# Substitutions in a minibinder against a MaoC-like protein

The target is a MaoC-like domain-containing protein from Alphaproteobacteria.

Target sequence: MSDPIKVGDKLPESVIGPFDAPSLARYAEVSGDANPLHLDDAVAAAIGLAAPPVHGMKLLAAFEPMLRAWRGDLVIASIAGKFVQPILRGETVRLSGRVLRATENEIFVRLVAYGAARAPGIVGEATLRPGPAT

Starting minibinder sequence: MVEVIFEAKVELPSLIPLLYLGGSQLEKIFIPFGATRVTLEQKSPKIYLVKFEFDNKKDAEKAEKEVEEQVKKNKVLQELKKELGAKPKVYIKG

Co-folded model of the target and the binder:
Amino acid sequence: MSDPIKVGDKLPESVIGPFDAPSLARYAEVSGDANPLHLDDAVAAAIGLAAPPVHGMKLLAAFEPMLRAWRGDLVIASIAGKFVQPILRGETVRLSGRVLRATENEIFVRLVAYGAARAPGIVGEATLRPGPAT
Amino acid sequence: MVEVIFEAKVELPSLIPLLYLGGSQLEKIFIPFGATRVTLEQKSPKIYLVKFEFDNKKDAEKAEKEVEEQVKKNKVLQELKKELGAKPKVYIKG
């Protein structure tokens, strides 16, 4: 039986990136998302961005390793996120989380991804459940 | 509020492989059509969902129609179908 999780508990922060152009190109190739917004500086500049933004799904998926490092004994039932501001190539990304609800059958966590600016780029949540009894 | 749901019947080690089950391809379609939120979910041991949330049904219906066309033409989605052996479903809920 793992230690109790309490409302207000903070997850260990995770730091990822900064992502360079080759890393975004590799993600585009593997994922099949070759949208030039993420790859071409001129396309990003045309919509007012200082650099190509990192793919939103790439960032959203990065919460899973953070959650597993925190409590790998829990089952991750869902990860959700709203893309509120682009996080750009070259930015260091900080992933944070805080427990909002903790019941016998469900742990609900708020998730935030921050770019170089202190404003959040992704605001979301995860639902985790207890694993099988040992 | 309306969700367009991509449902895959497959066993996965984690939620990350949903990116490669077409999640990224769906994102590039759904976000420009007005999706505001994305959910990656394990509904049951063999059923996984990628959900895209829309503020209105009209935008969701346009996006769903485009996804149906892309499933016919998109090599990444076609290859996933071959490897998984199960036809993924796309539908609107709400």

All structures and outcomes described here are computed predictions, untested by experiment.

1. Each design is built on and compared with the parent sequence, the best so far, which is initially the starting minibinder. S14Y replaces a loop serine that hydrogen-bonds to target Glu64. The modelled interface deteriorates. Tyr14 finds no lasting partner, probably because its ring carries the hydroxyl too far out to meet the carboxylate.

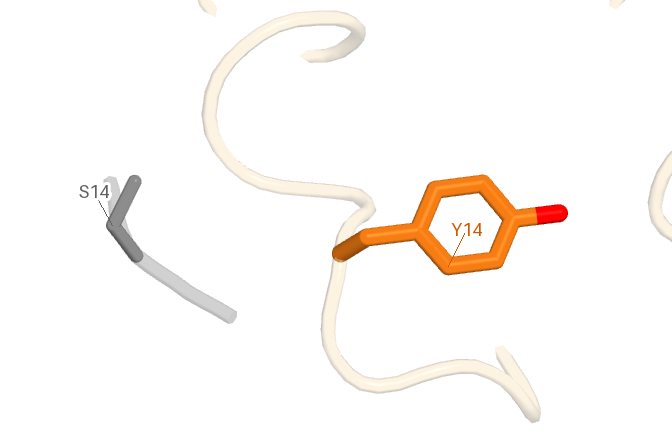
S14Y, with the old side chain gray and the new one orange; target residues, blue in close-ups, are here too distant to be drawn. Dashes in these pictures mark polar contacts in a single prediction; some don't hold up in repeat predictions, and the text doesn't count them.

2. V38E alters the binder's second strand, where Val38 rests against target Met57, Leu60 and Phe83 and pairs its backbone with target Gly81. This design is predicted to bind worse. Its placement on the target is uncertain, but burying a charge among three nonpolar side chains is likely to be costly.

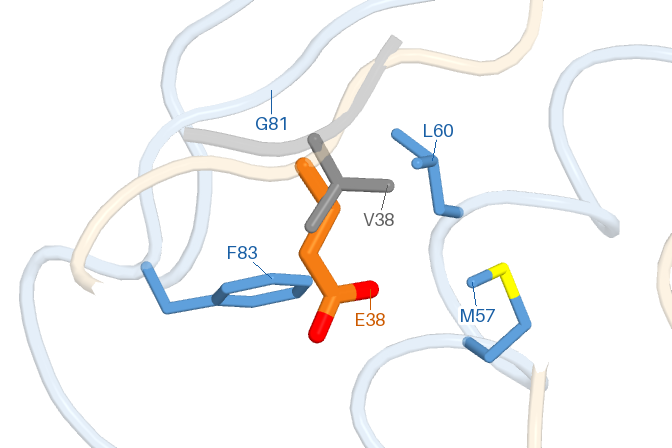
V38E with target Met57, Leu60, Gly81 and Phe83.

3. G23L adds a side chain to a loop glycine that only grazes target Met57. Predicted binding is far weaker, and no reliable bound arrangement emerges. The loop may need glycine's backbone freedom, or may lack room for leucine.

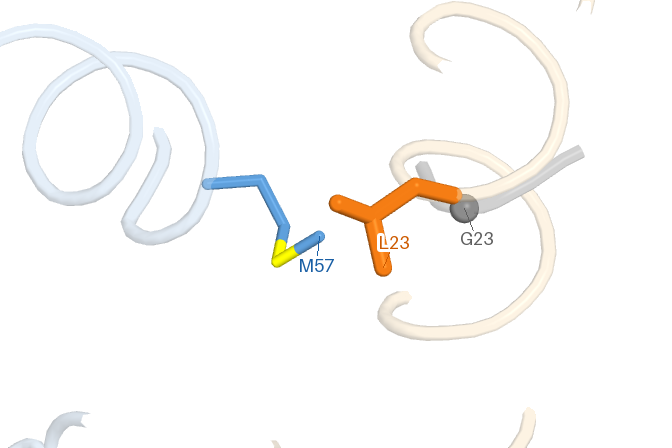
G23L with target Met57, overlaid on the earlier pose.

4. L19S substitutes a leucine in the binder's first helix that lies against target Met57 and Ala61. The design is predicted to bind more weakly. Ser19 meets target Glu64 instead, while binder Leu15 and Ile16 lose their packing against target Ser78 and Glu64, respectively. In this background, leucine's nonpolar contacts seem to help seat the helix.

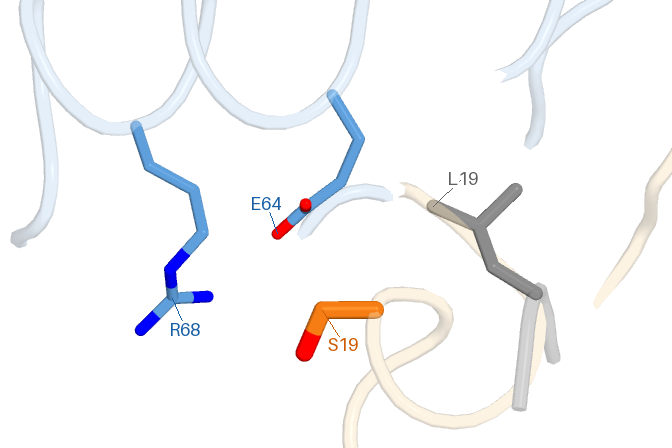
L19S with target Glu64 and Arg68.

5. V38H returns to the strand valine that contacts target Met57, Leu60, Gly81 and Phe83. The modelled interface deteriorates sharply, and the binder cannot be placed with confidence. Histidine, like glutamate, is larger and more polar than valine, suggesting that this patch prefers a compact hydrophobic group.

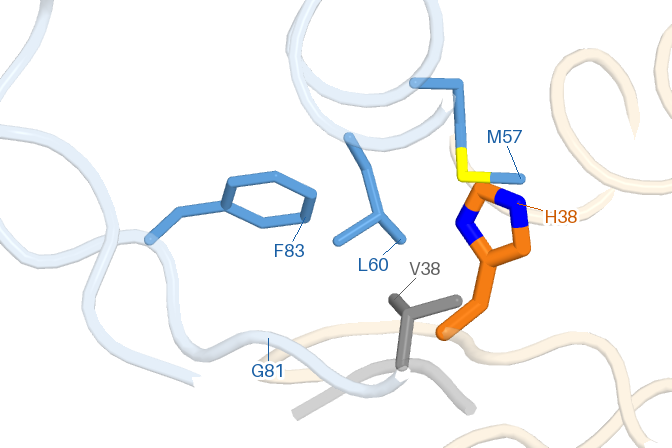
V38H with target Met57, Leu60, Gly81 and Phe83, overlaid on the earlier pose.

6. T36W enlarges a second-strand threonine that lightly brushes target Lys82 and Phe83. Predicted binding is worse. Trp36 does settle against Lys82, so the contacts alone do not explain the decline.

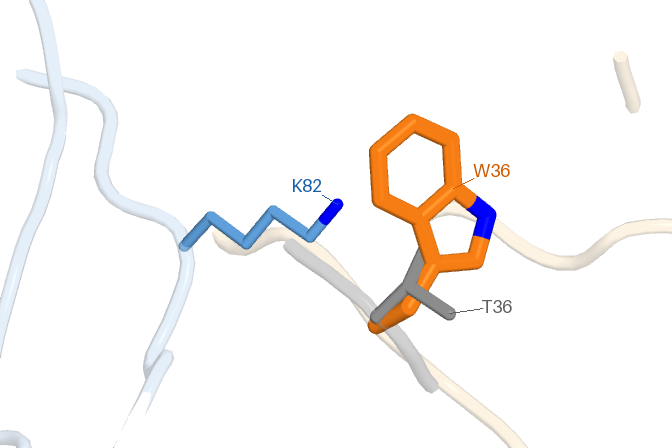
T36W with target Lys82.

7. L26D places an acid at a loop position where leucine has no persistent target contact. The design is predicted to bind far more tightly and becomes the parent sequence. The binder shifts, and backbone hydrogen bonds now link its Asp26 and Ser24 to target Asn35, its Gly23 to target Asp33, and its Leu19 to target Tyr27. Binder Glu27 also escapes the like charge of Asp33, although binder Leu15 leaves target Ser78. Exchanging an unengaged hydrophobic group for aspartate plausibly lets the loop fit this polar surface.

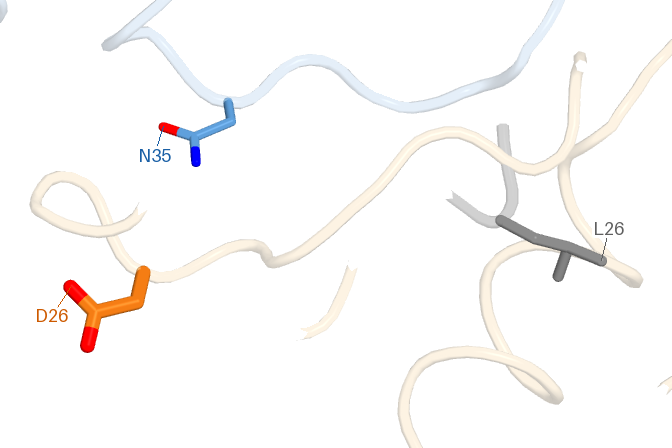
L26D with target Asn35.

8. I29N makes a loop residue polar where it only skims target Asn35 and Leu37. Predicted binding is essentially unchanged, and the parent sequence stays. Asn29 keeps the same marginal contacts, which may explain the tolerance, although the binder's first helix loses backbone hydrogen bonds to target Glu64 and Tyr27.

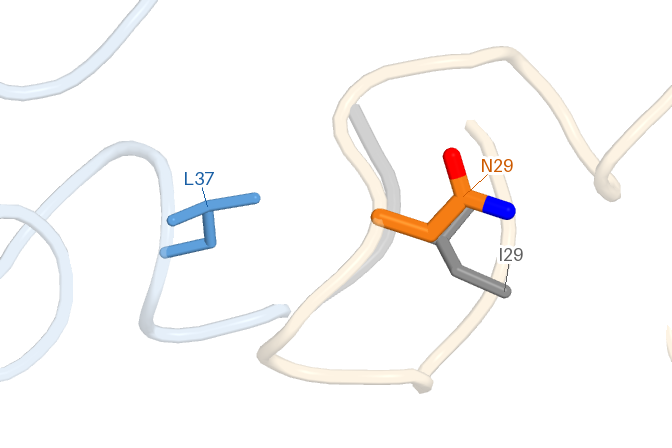
I29N with target Leu37.

9. P13Q and L40V are made together. Binder Pro13, in a loop, lies at the fringe of target Glu64 and Arg68, while Leu40, in the second strand, touches target Leu60 and pairs with the backbone of target Ile79. The modelled interface fares about the same, so neither is kept. Gln13 gains a backbone hydrogen bond to Arg68, and Val40 retains the pairing while packing against Ile79 instead of Leu60. Binder Ile16 loses its bond to target Glu64, so gains and losses may cancel.

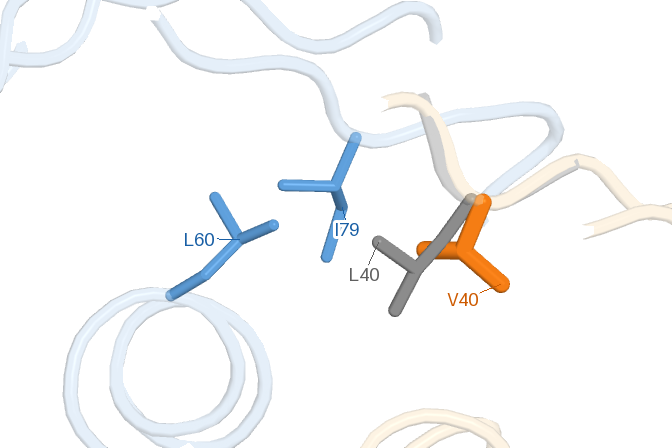
L40V with target Leu60 and Ile79.

10. N74Y replaces a loop asparagine that sits against target Ser31 and hydrogen-bonds to its backbone. The design is predicted to bind worse. Tyr74 scarcely reaches Ser31, and binder Lys75 loses its backbone pairing with target Val30. The ring is probably too bulky for this close approach.

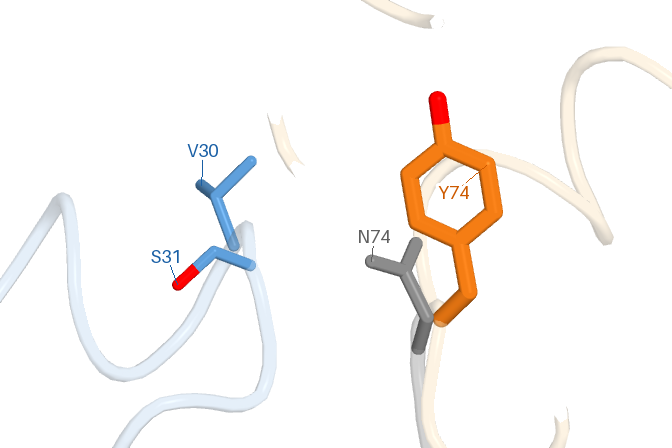
N74Y with target Val30 and Ser31.

11. G22I and Q70K change a loop glycine with a backbone hydrogen bond to target Tyr27, and a second-helix glutamine that touches target Asp33 and bonds to its backbone. The modelled interface deteriorates greatly. Ile22 lies against target Met57 instead, Lys70 has no stable partner, and binder Lys75 loses its salt bridge to target Glu29. Either substitution could be responsible.

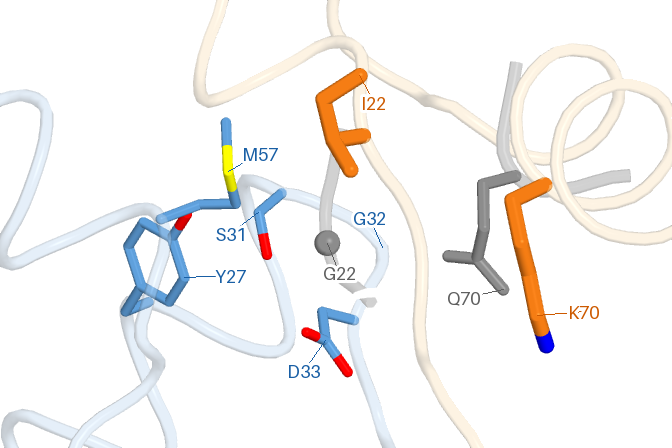
G22I and Q70K with target Tyr27, Ser31, Gly32, Asp33 and Met57.

12. L19R alters the first-helix leucine, which now contacts target Met57, Leu60 and Ala61 and bonds through its backbone to target Tyr27. This design is predicted to bind far more weakly. The binder moves, Arg19 merely grazes target Glu64, and binder Leu15 and Ile16 lose their backbone bonds to that glutamate. A long, charged side chain apparently cannot fit the nonpolar site.

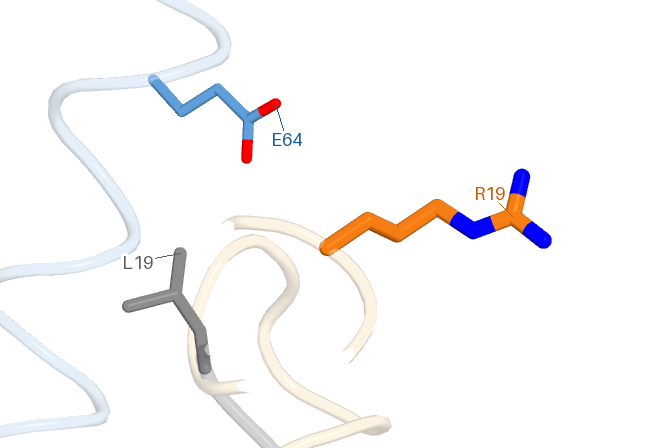
L19R with target Glu64.

13. F30G removes a loop aromatic ring that lies against target Pro53, Phe83, Gln85 and Pro86. Predicted binding weakens. Gly30 makes only glancing contact with target Leu37, His38 and Gly56. Binder Ser24 gains hydrogen bonds, but binder Asp26 loses its bond to target Asn35, so the ring probably both supplies packing and positions the loop.

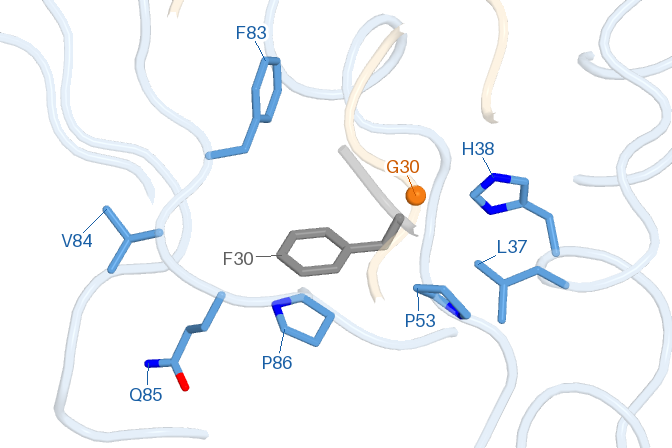
F30G with target residues including Leu37, His38, Pro53, Phe83, Gln85 and Pro86.

14. G22I is next combined with L40I, changing the loop glycine bonded to target Tyr27 and the strand leucine that engages target Leu60 and Ile79. The design is predicted to bind much worse. Ile40 preserves leucine's contacts, whereas Ile22 loses the hydrogen bond and only brushes target Tyr27 and Met57. Suspicion falls on G22I, shared with design 11, although it is never tested alone.

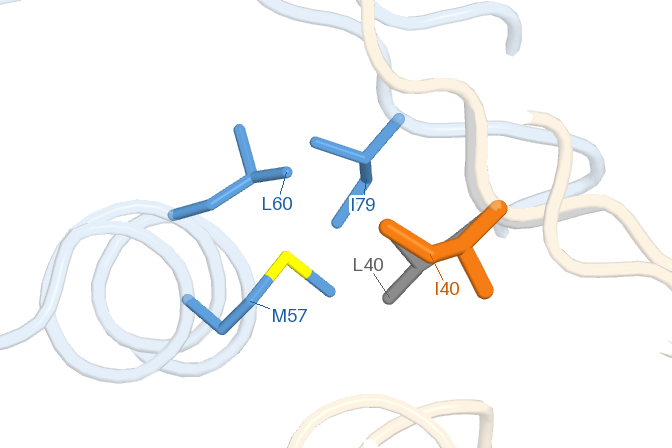
L40I with target Met57, Leu60 and Ile79.

15. N74S shortens the loop asparagine that touches target Ser31 and bonds to its backbone. The modelled interface improves, and N74S joins L26D in the parent sequence. Ser74 stays against Ser31 without the hydrogen bond. The contacts offer no clear cause, but together with N74Y the result suggests that small size matters more than that bond.

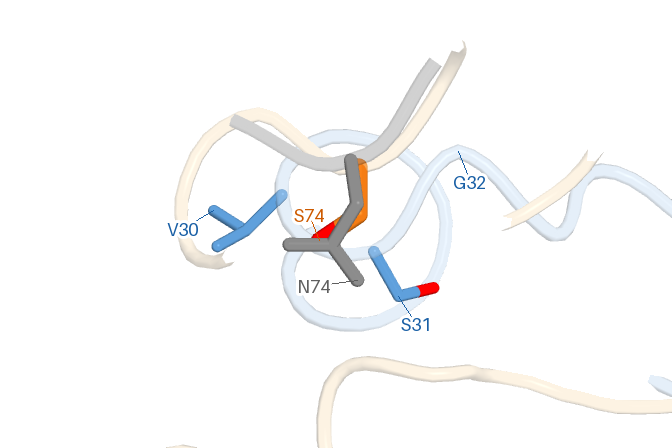
N74S with target Val30, Ser31 and Gly32.

16. L19A trims the helix leucine, now against target Tyr27 and Ala61, while S74N restores asparagine beside target Ser31. Predicted binding holds roughly level, and the parent sequence is retained. Ala19 keeps the backbone bond to Tyr27 and the contact with Ala61, and Asn74 regains its bond to Ser31. Since asparagine is otherwise less favorable than serine here, alanine may be compensating.

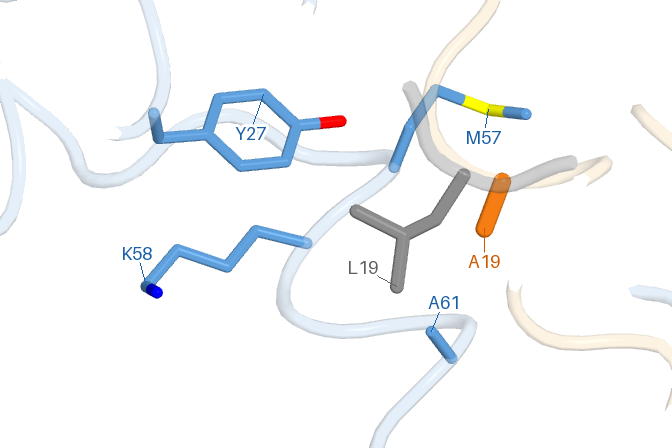
L19A with target Tyr27, Met57, Lys58 and Ala61.

17. L19S and P88Y change the same leucine beside target Tyr27 and Ala61, and a fourth-strand proline with no sustained target contact. The design is predicted to bind better, and both are kept. Ser19 retains the backbone bond to Tyr27 and touches target Met57, while Tyr88 remains unengaged. Binder Ser14 gains a bond to target Glu64, and binder Leu15 moves its packing to target Ile76 and Ser78, although binder Gly22 loses its bond to Tyr27. The contrast with design 4 could reflect the pose adopted after L26D or an indirect effect of P88Y, so neither substitution can be credited alone.

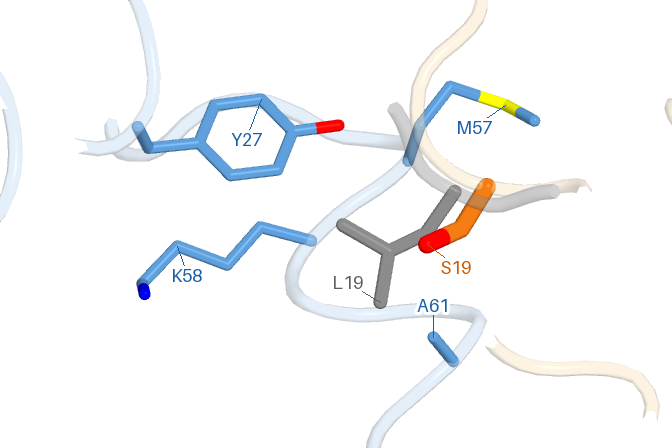
L19S with target Tyr27, Met57, Lys58 and Ala61.

Design 17, carrying L19S, L26D, N74S and P88Y, is the best overall. Its interface is confidently modelled, and it is predicted to bind far better than the starting minibinder.

Final sequence: MVEVIFEAKVELPSLIPLSYLGGSQDEKIFIPFGATRVTLEQKSPKIYLVKFEFDNKKDAEKAEKEVEEQVKKSKVLQELKKELGAKYKVYIKG

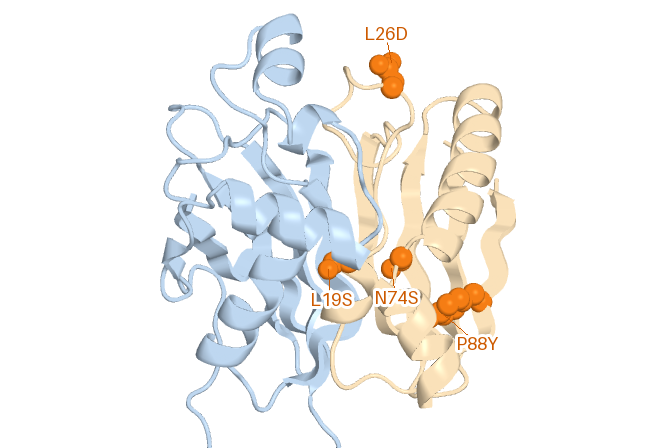
The final complex, with the target pale blue, the binder pale orange and the side chains that differ from the start as orange spheres.

The predictions favor a binder strand whose backbone, at positions 38, 40 and 42, pairs with target Gly81, Ile79 and Ala77. A compact hydrophobic residue at binder position 38 suits target Met57, Leu60 and Phe83, with an aliphatic neighbor at 40 and binder Arg37 forming a salt bridge to target Glu125. Binder Phe30 supplies aromatic packing near target Pro53 and Pro86, and binder Ser14 offers a short hydrogen-bond donor to target Glu64.

Along the target's Tyr27 to Asn35 segment, the predictions favor backbone hydrogen bonds, with aspartate at binder position 26, a small residue at 74, and glycine at 23 and probably 22. Binder position 19 accepts leucine or, in the later backgrounds, alanine or serine. The predictions disfavor arginine at 19, larger polar residues at 38, loss of the ring at 30, and bulky aromatics at 14, 36 and 74.